# Editing a minibinder against a HigA antidote protein

The target is a HigA-family addiction module antidote protein from Hyphomicrobiales: MTLSILPPVHPGEILREEYLVPLNMSAGALAKELNVPRTRIERLAKEYTSLTPDTALRLAKFFRTTPEFWMNMQASYDLKTEAAAIKDELAEIHELEAA

The starting minibinder has 69 residues: MSEEEKGILPLKRYGLKKFLKNPRIREAIVEALMAEVEGLIAEGRIEEAKKLLEQMKKVLEEAKKKLEQ

Predicted structure:
Amino acid sequence: MTLSILPPVHPGEILREEYLVPLNMSAGALAKELNVPRTRIERLAKEYTSLTPDTALRLAKFFRTTPEFWMNMQASYDLKTEAAAIKDELAEIHELEAA
Amino acid sequence: MSEEEKGILPLKRYGLKKFLKNPRIREAIVEALMAEVEGLIAEGRIEEAKKLLEQMKKVLEEAKKKLEQ
């Protein structure tokens, strides 16, 4: 039996729930403001793709955040997702011995 | 535009209701912002780190008041 861990939060969920929904803004409208293809924002908001540095910079400009805000969320999501996926493999790696 | 406004969290301007009521979203946002604060400190940008922490505190205090209603 494996303990259930709450799913990590994809940056697309933050984009949807904290920005698009409260602003009543569609993914297509945001894509137009960011000068990127509509499908890029749609796929991100649906959590099908990772947030890239290019998108992070555009989001930061438009929403007046830092790009690090977005990149840190993506990094955290990736690390949490991967840690769950390779938990048993990580257990086989021995820590470097302290001097 | 002031230096404070360049680093301002947009969450206050655009509503925070889901932030308040969804602990997964709240945790993810706080985690990302704390990582940003740590980066600013490591770069010696202490005043920017302080401003970000003050903004986070203000947002979280407003969130706490909303939940108590």

The target site is mostly helical. Hydrophobic side chains (V9, I14, Y19, L23, F69, M73) sit alongside an acidic stretch (E13, E17, E18), a loop at R64 to T66, and polar N72, S76 and K80. The binder meets it through its first three helices.

Nothing here has been measured: all structures and effects on binding are computed. Each candidate edits the parent sequence, meaning the best binder so far.

## 1. E31S + A35S

Predicted affinity goes down with E31S + A35S. In helix 3 of the parent sequence, E31 hydrogen-bonds to target S76 and forms a salt bridge with target K80, while A35 rests against target N72. Serine lacks glutamate's reach and charge and favors helices less than alanine, so either edit could be responsible. No reliable pose emerges, and both are dropped.

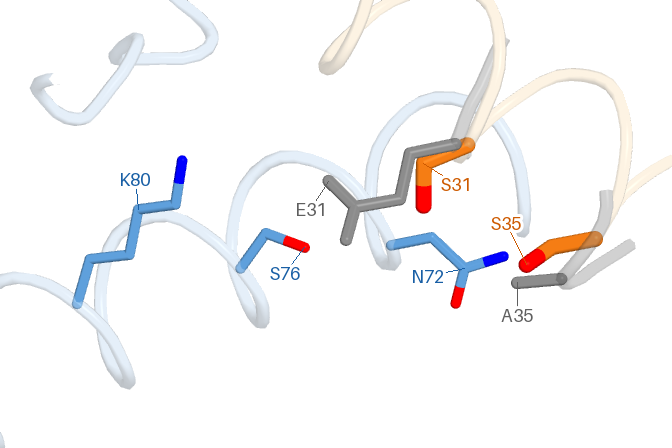
E31S + A35S near target N72, S76 and K80, with old side chains gray, new ones orange and target residues blue. The close-ups each come from a single predicted structure, whose polar contacts are dashed; some don't hold up in repeat predictions, and the text doesn't count them.

## 2. K6M + A32G

K6M + A32G is a predicted step back from the parent sequence. Binder K6, in helix 1, has no lasting target contact, whereas A32 in helix 3 nestles against target F69, N72 and M73. Glycine removes that methyl group and may loosen the helix, though the new pose is uncertain and K6M could contribute.

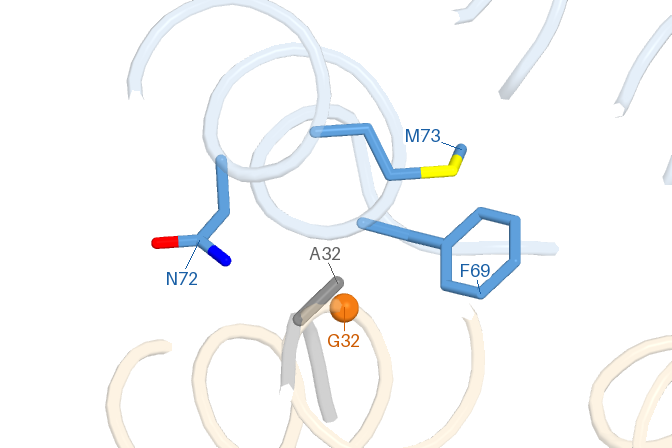
A32G beside target F69, N72 and M73.

## 3. I29L + Q55E

The I29L + Q55E variant loses modelled affinity. Binder I29 in helix 3 touches target I14, and Q55 in helix 4 makes no steady contact. Leucine's different branching may fit less well, but without a trustworthy pose or separate edits, that remains a guess.

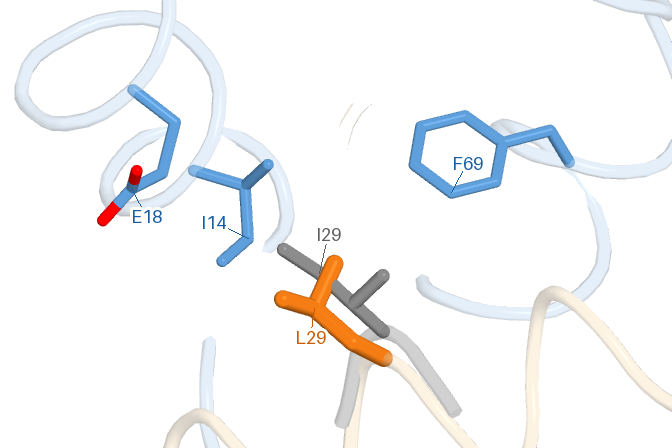
I29L with target I14, E18 and F69.

## 4. I25A + E31Q

In this binder, I25A + E31Q is predicted to impair binding severely. Binder I25, in helix 3, lies against target I14 and E18, and alanine would give up much of that surface. Glutamine at 31 cannot keep the salt bridge to target K80. Both losses may matter, and the model settles on no clear arrangement.

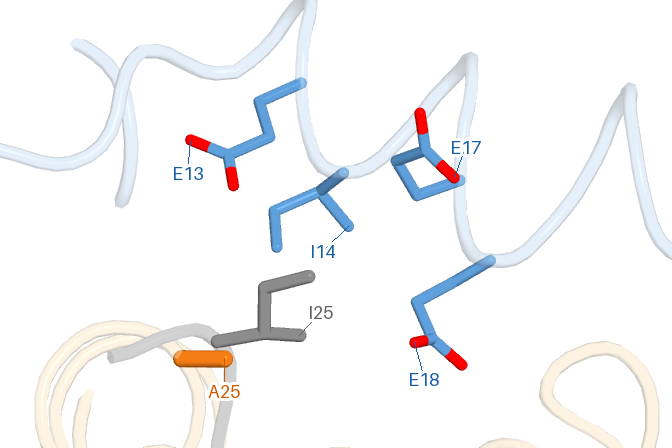
I25A facing target E13, I14, E17 and E18.

## 5. A32G + L33F

For predicted binding, A32G + L33F is very harmful. Both original helix 3 residues touch target F69. Shrinking one while enlarging its neighbor plausibly spoils the fit around that ring, although this complex is too uncertain to inspect.

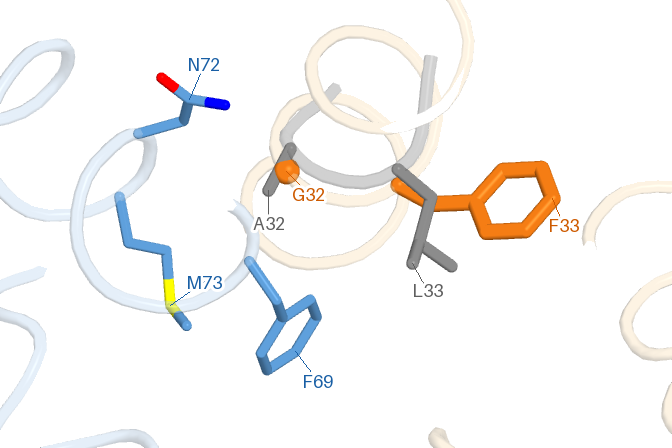
A32G + L33F next to target F69, N72 and M73.

## 6. G7N + K18A

Predicted affinity goes up with G7N + K18A. Binder K18, in helix 2, forms a salt bridge with target E17. Alanine gives that up but still touches E17, and now also lies against target E18, with a backbone hydrogen bond to it. A snug approach may be worth more here than the charge pair. Position 7 in helix 1 has no steady contact before or after, but its contribution cannot be excluded. Both edits enter the parent sequence.

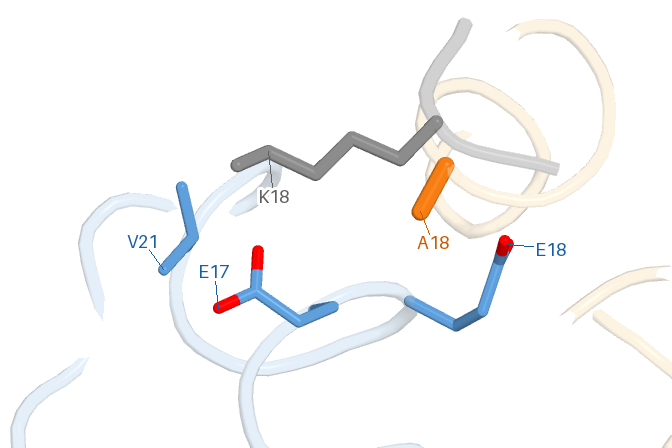
K18A alongside target E17, E18 and V21.

## 7. Y14M

Y14M is a computed regression from the parent sequence. The helix 1 tyrosine touches target L23, while methionine shifts to target E18 and Y19. Binder P10 gains a backbone hydrogen bond to target Y19, but binder A18 loses touch with target E17. The losses apparently outweigh the gains, and the parent sequence stands.

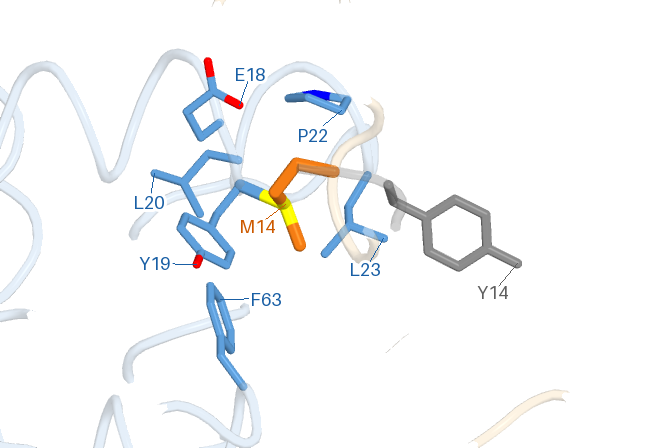
Y14M among target residues including E18, Y19 and L23.

## 8. I25D

The I25D variant loses a great deal of predicted affinity. In the parent sequence, I25 is surrounded by target E13, I14, E17 and E18. Aspartate removes hydrophobic surface and puts a negative charge among glutamates, a likely reason why no convincing pose is found.

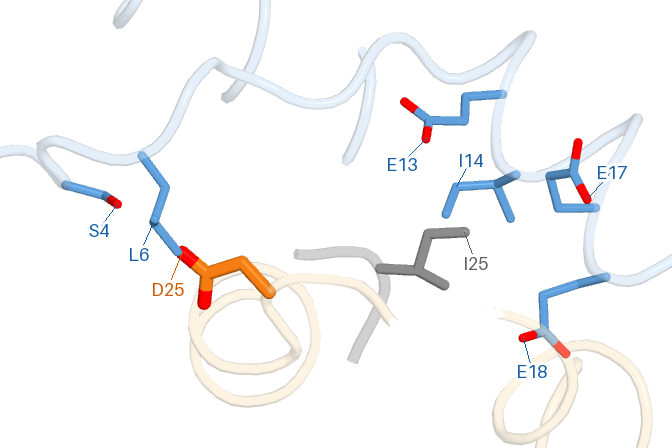
I25D laid onto the earlier design's pose, near target E13, I14, E17 and E18.

## 9. A28V

Introducing A28V weakens modelled binding. This helix 3 alanine touches target V9. Valine also reaches target I14 and M73, but binder I25 loses contact with target E13. The extra bulk may nudge the helix, or valine's lower helix propensity may cost more than the added contact returns.

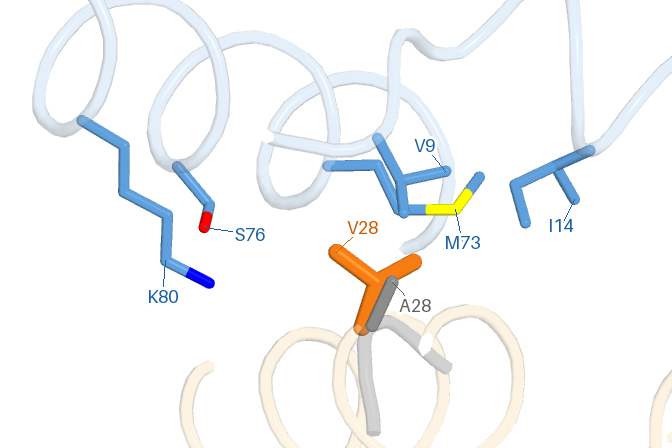
A28V near target V9, I14 and M73.

## 10. F19V + E36D

F19V + E36D does heavy damage to predicted binding. Binder F19, in helix 2, hydrogen-bonds through its backbone to target E18, and E36, in helix 3, touches and hydrogen-bonds to target T66. Valine might disturb that backbone, and aspartate might fall short of T66. There is no dependable pose to check either idea against.

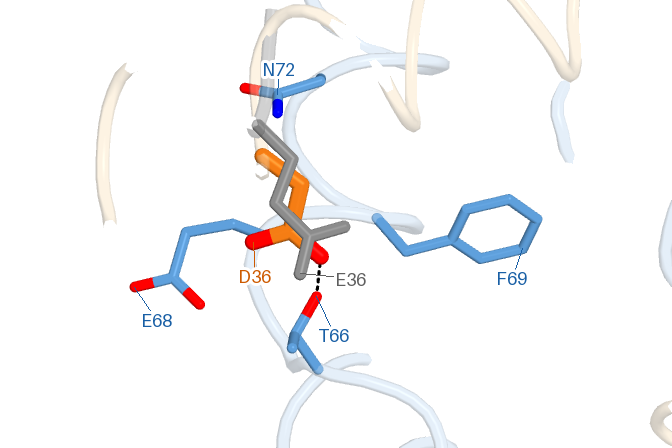
E36D with target T66, E68, F69 and N72.

## 11. I29M

Computed affinity drops with I29M. Methionine touches the same target residues as isoleucine does (I14, E18 and F69), so the contacts don't explain it. One possibility is the cost of holding a more flexible side chain still.

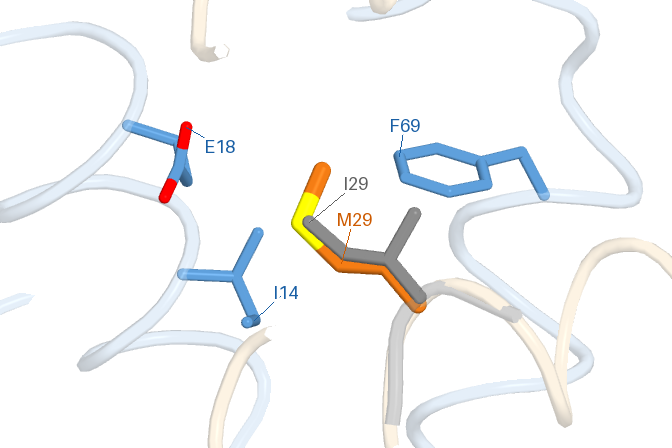
I29M beside target I14, E18 and F69.

## 12. E31Y + A35L

E31Y + A35L falls behind the parent sequence in predicted binding. Tyrosine leans on target S76 but loses the hydrogen bond to it and the salt bridge to target K80. Leucine keeps the contact with target N72. Binder E27 picks up target K80 and L6, while binder R24 lets go of L6. This rearrangement may not replace what E31 provides, though leucine's bulk could also hurt.

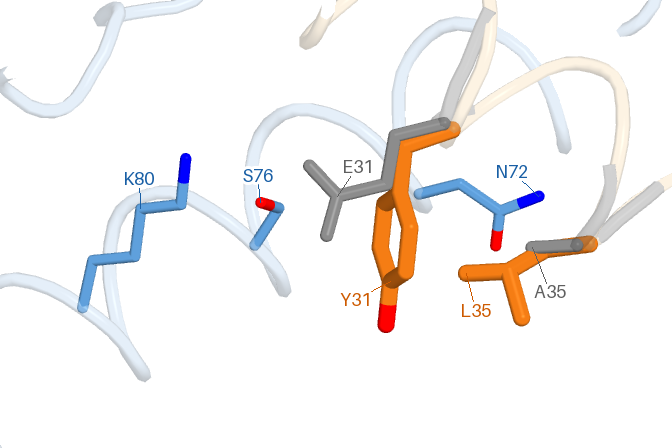
E31Y + A35L facing target N72, S76 and K80.

## 13. G15H

The G15H variant keeps roughly the same predicted affinity. This loop glycine only grazes target E18, and histidine finds no lasting contact, which fits the neutral result. The edit is not carried forward.

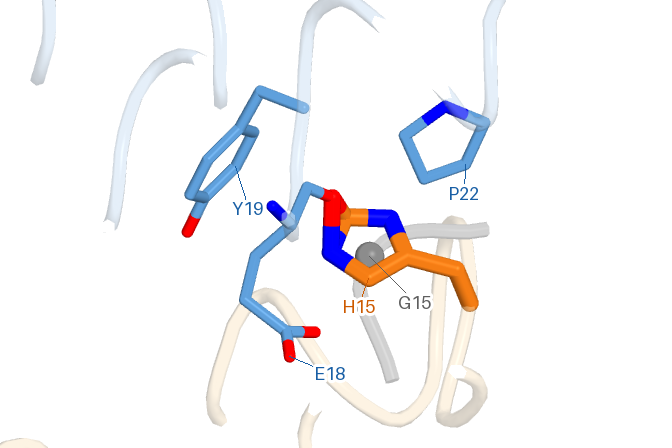
G15H near target E18, Y19 and P22.

## 14. P10S + Y14M

Introduced together, P10S + Y14M greatly improves predicted binding. Binder P10, in helix 1, rests on target T65, whereas serine hydrogen-bonds to target Y19 and the backbone of target F63. M14 keeps tyrosine's contact with target L23 and adds Y19. Binder K6 and N7 now touch target T65, and N7 hydrogen-bonds to the backbone of target T66, although binder A32 loses a backbone hydrogen bond to target N72.

This candidate differs from candidate 7 only by P10S, so serine makes the difference when M14 is present. Replacing rigid proline with a small hydrogen-bonding residue probably lets helix 1 settle against the target loop. Whether S10 needs M14 is untested. Both edits join the parent sequence.

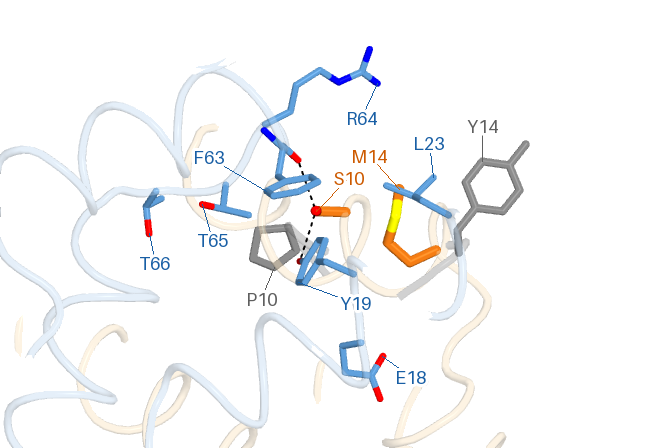
P10S + Y14M with target residues including Y19, L23, F63, T65 and T66.

## 15. N22D + K50E

Predicted affinity falls sharply with N22D + K50E, and the binder cannot be placed reliably. Its loop residue N22 only brushes target E13, and K50 in helix 4 has no steady contact, so lost contacts explain little. Both edits make the binder more negative, which may repel the acidic stretch or upset the binder's own fold.

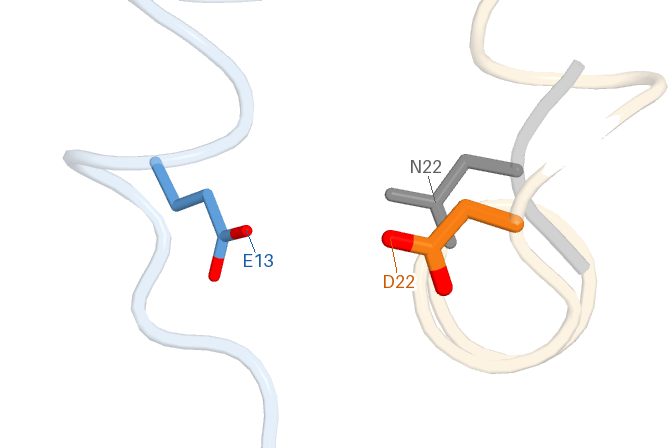
N22D beside target E13.

## 16. I29Y + E31T

I29Y + E31T is a large predicted setback from the parent sequence. Tyrosine may be too big for isoleucine's place against target I14, E18 and F69, and threonine cannot reproduce glutamate's charge pairing with target K80. The resulting pose is unresolved, and neither edit can be blamed alone.

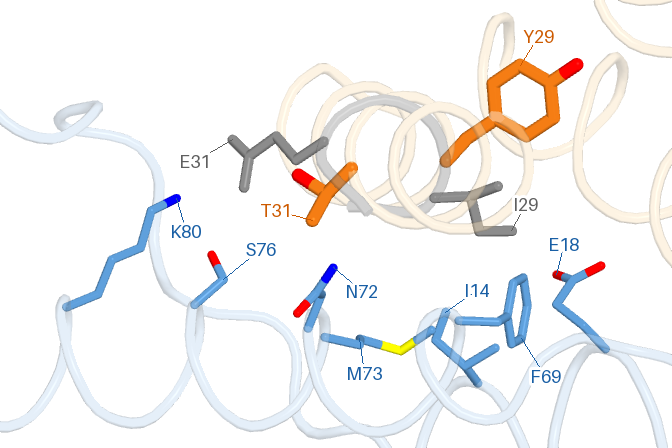
I29Y + E31T near target I14, E18, F69, S76 and K80.

## 17. M56I

For predicted binding, M56I is beneficial, and it is kept. Neither side chain at this helix 4 position makes steady target contact, so the interface offers no explanation. An indirect effect on the binder's own packing is possible.

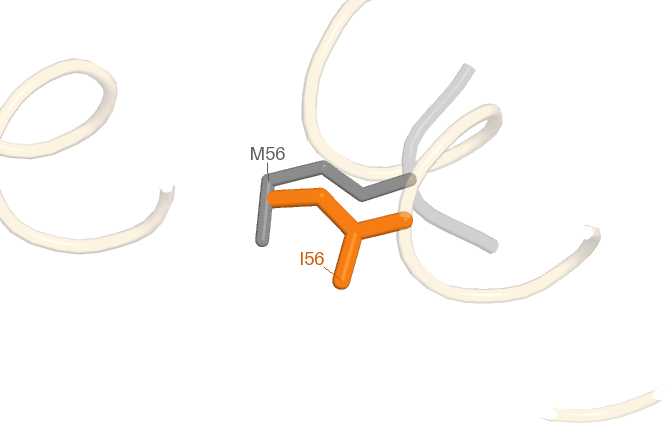
M56I, with no target residue close enough to draw.

## The final design and what the target wants

The best design carries G7N + P10S + Y14M + K18A + M56I: MSEEEKNILSLKRMGLKAFLKNPRIREAIVEALMAEVEGLIAEGRIEEAKKLLEQIKKVLEEAKKKLEQ

It is predicted to bind far better than the start, and its interface is modelled with confidence.

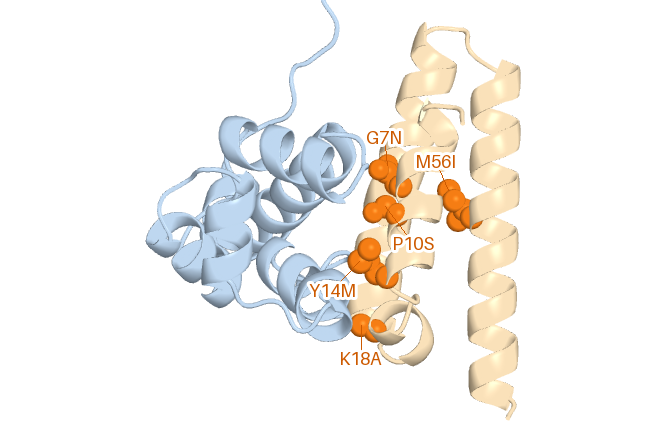
The final complex, with the target pale blue, the binder pale orange and side chains that differ from the start as orange spheres.

The predictions favor a closely fitted helix 3: isoleucines at 25 and 29 against target I14, small alanines at 28 and 32, and L33 against target F69. Polar binder residues flank that core. R24 pairs with target E13 and bonds to the backbone of target P7 and P8, E31 engages target S76 and K80, and E36 reaches target T66. Single edits support the choices at 25, 28 and 29, while the rest depend on paired edits or, for R24, contacts alone.

Along helix 1, the predictions favor a small hydrogen-bonding serine at 10 combined with methionine at 14, with N7 meeting the target loop. In helix 2, alanine at 18, tested only alongside G7N, suits the approach to target E17 and E18.

They argue against adding negative charge near the target's acidic stretch, enlarging binder position 28 or reshaping 29. Every candidate that puts glycine at 32 or replaces E31 also fares worse, so those changes are best avoided too.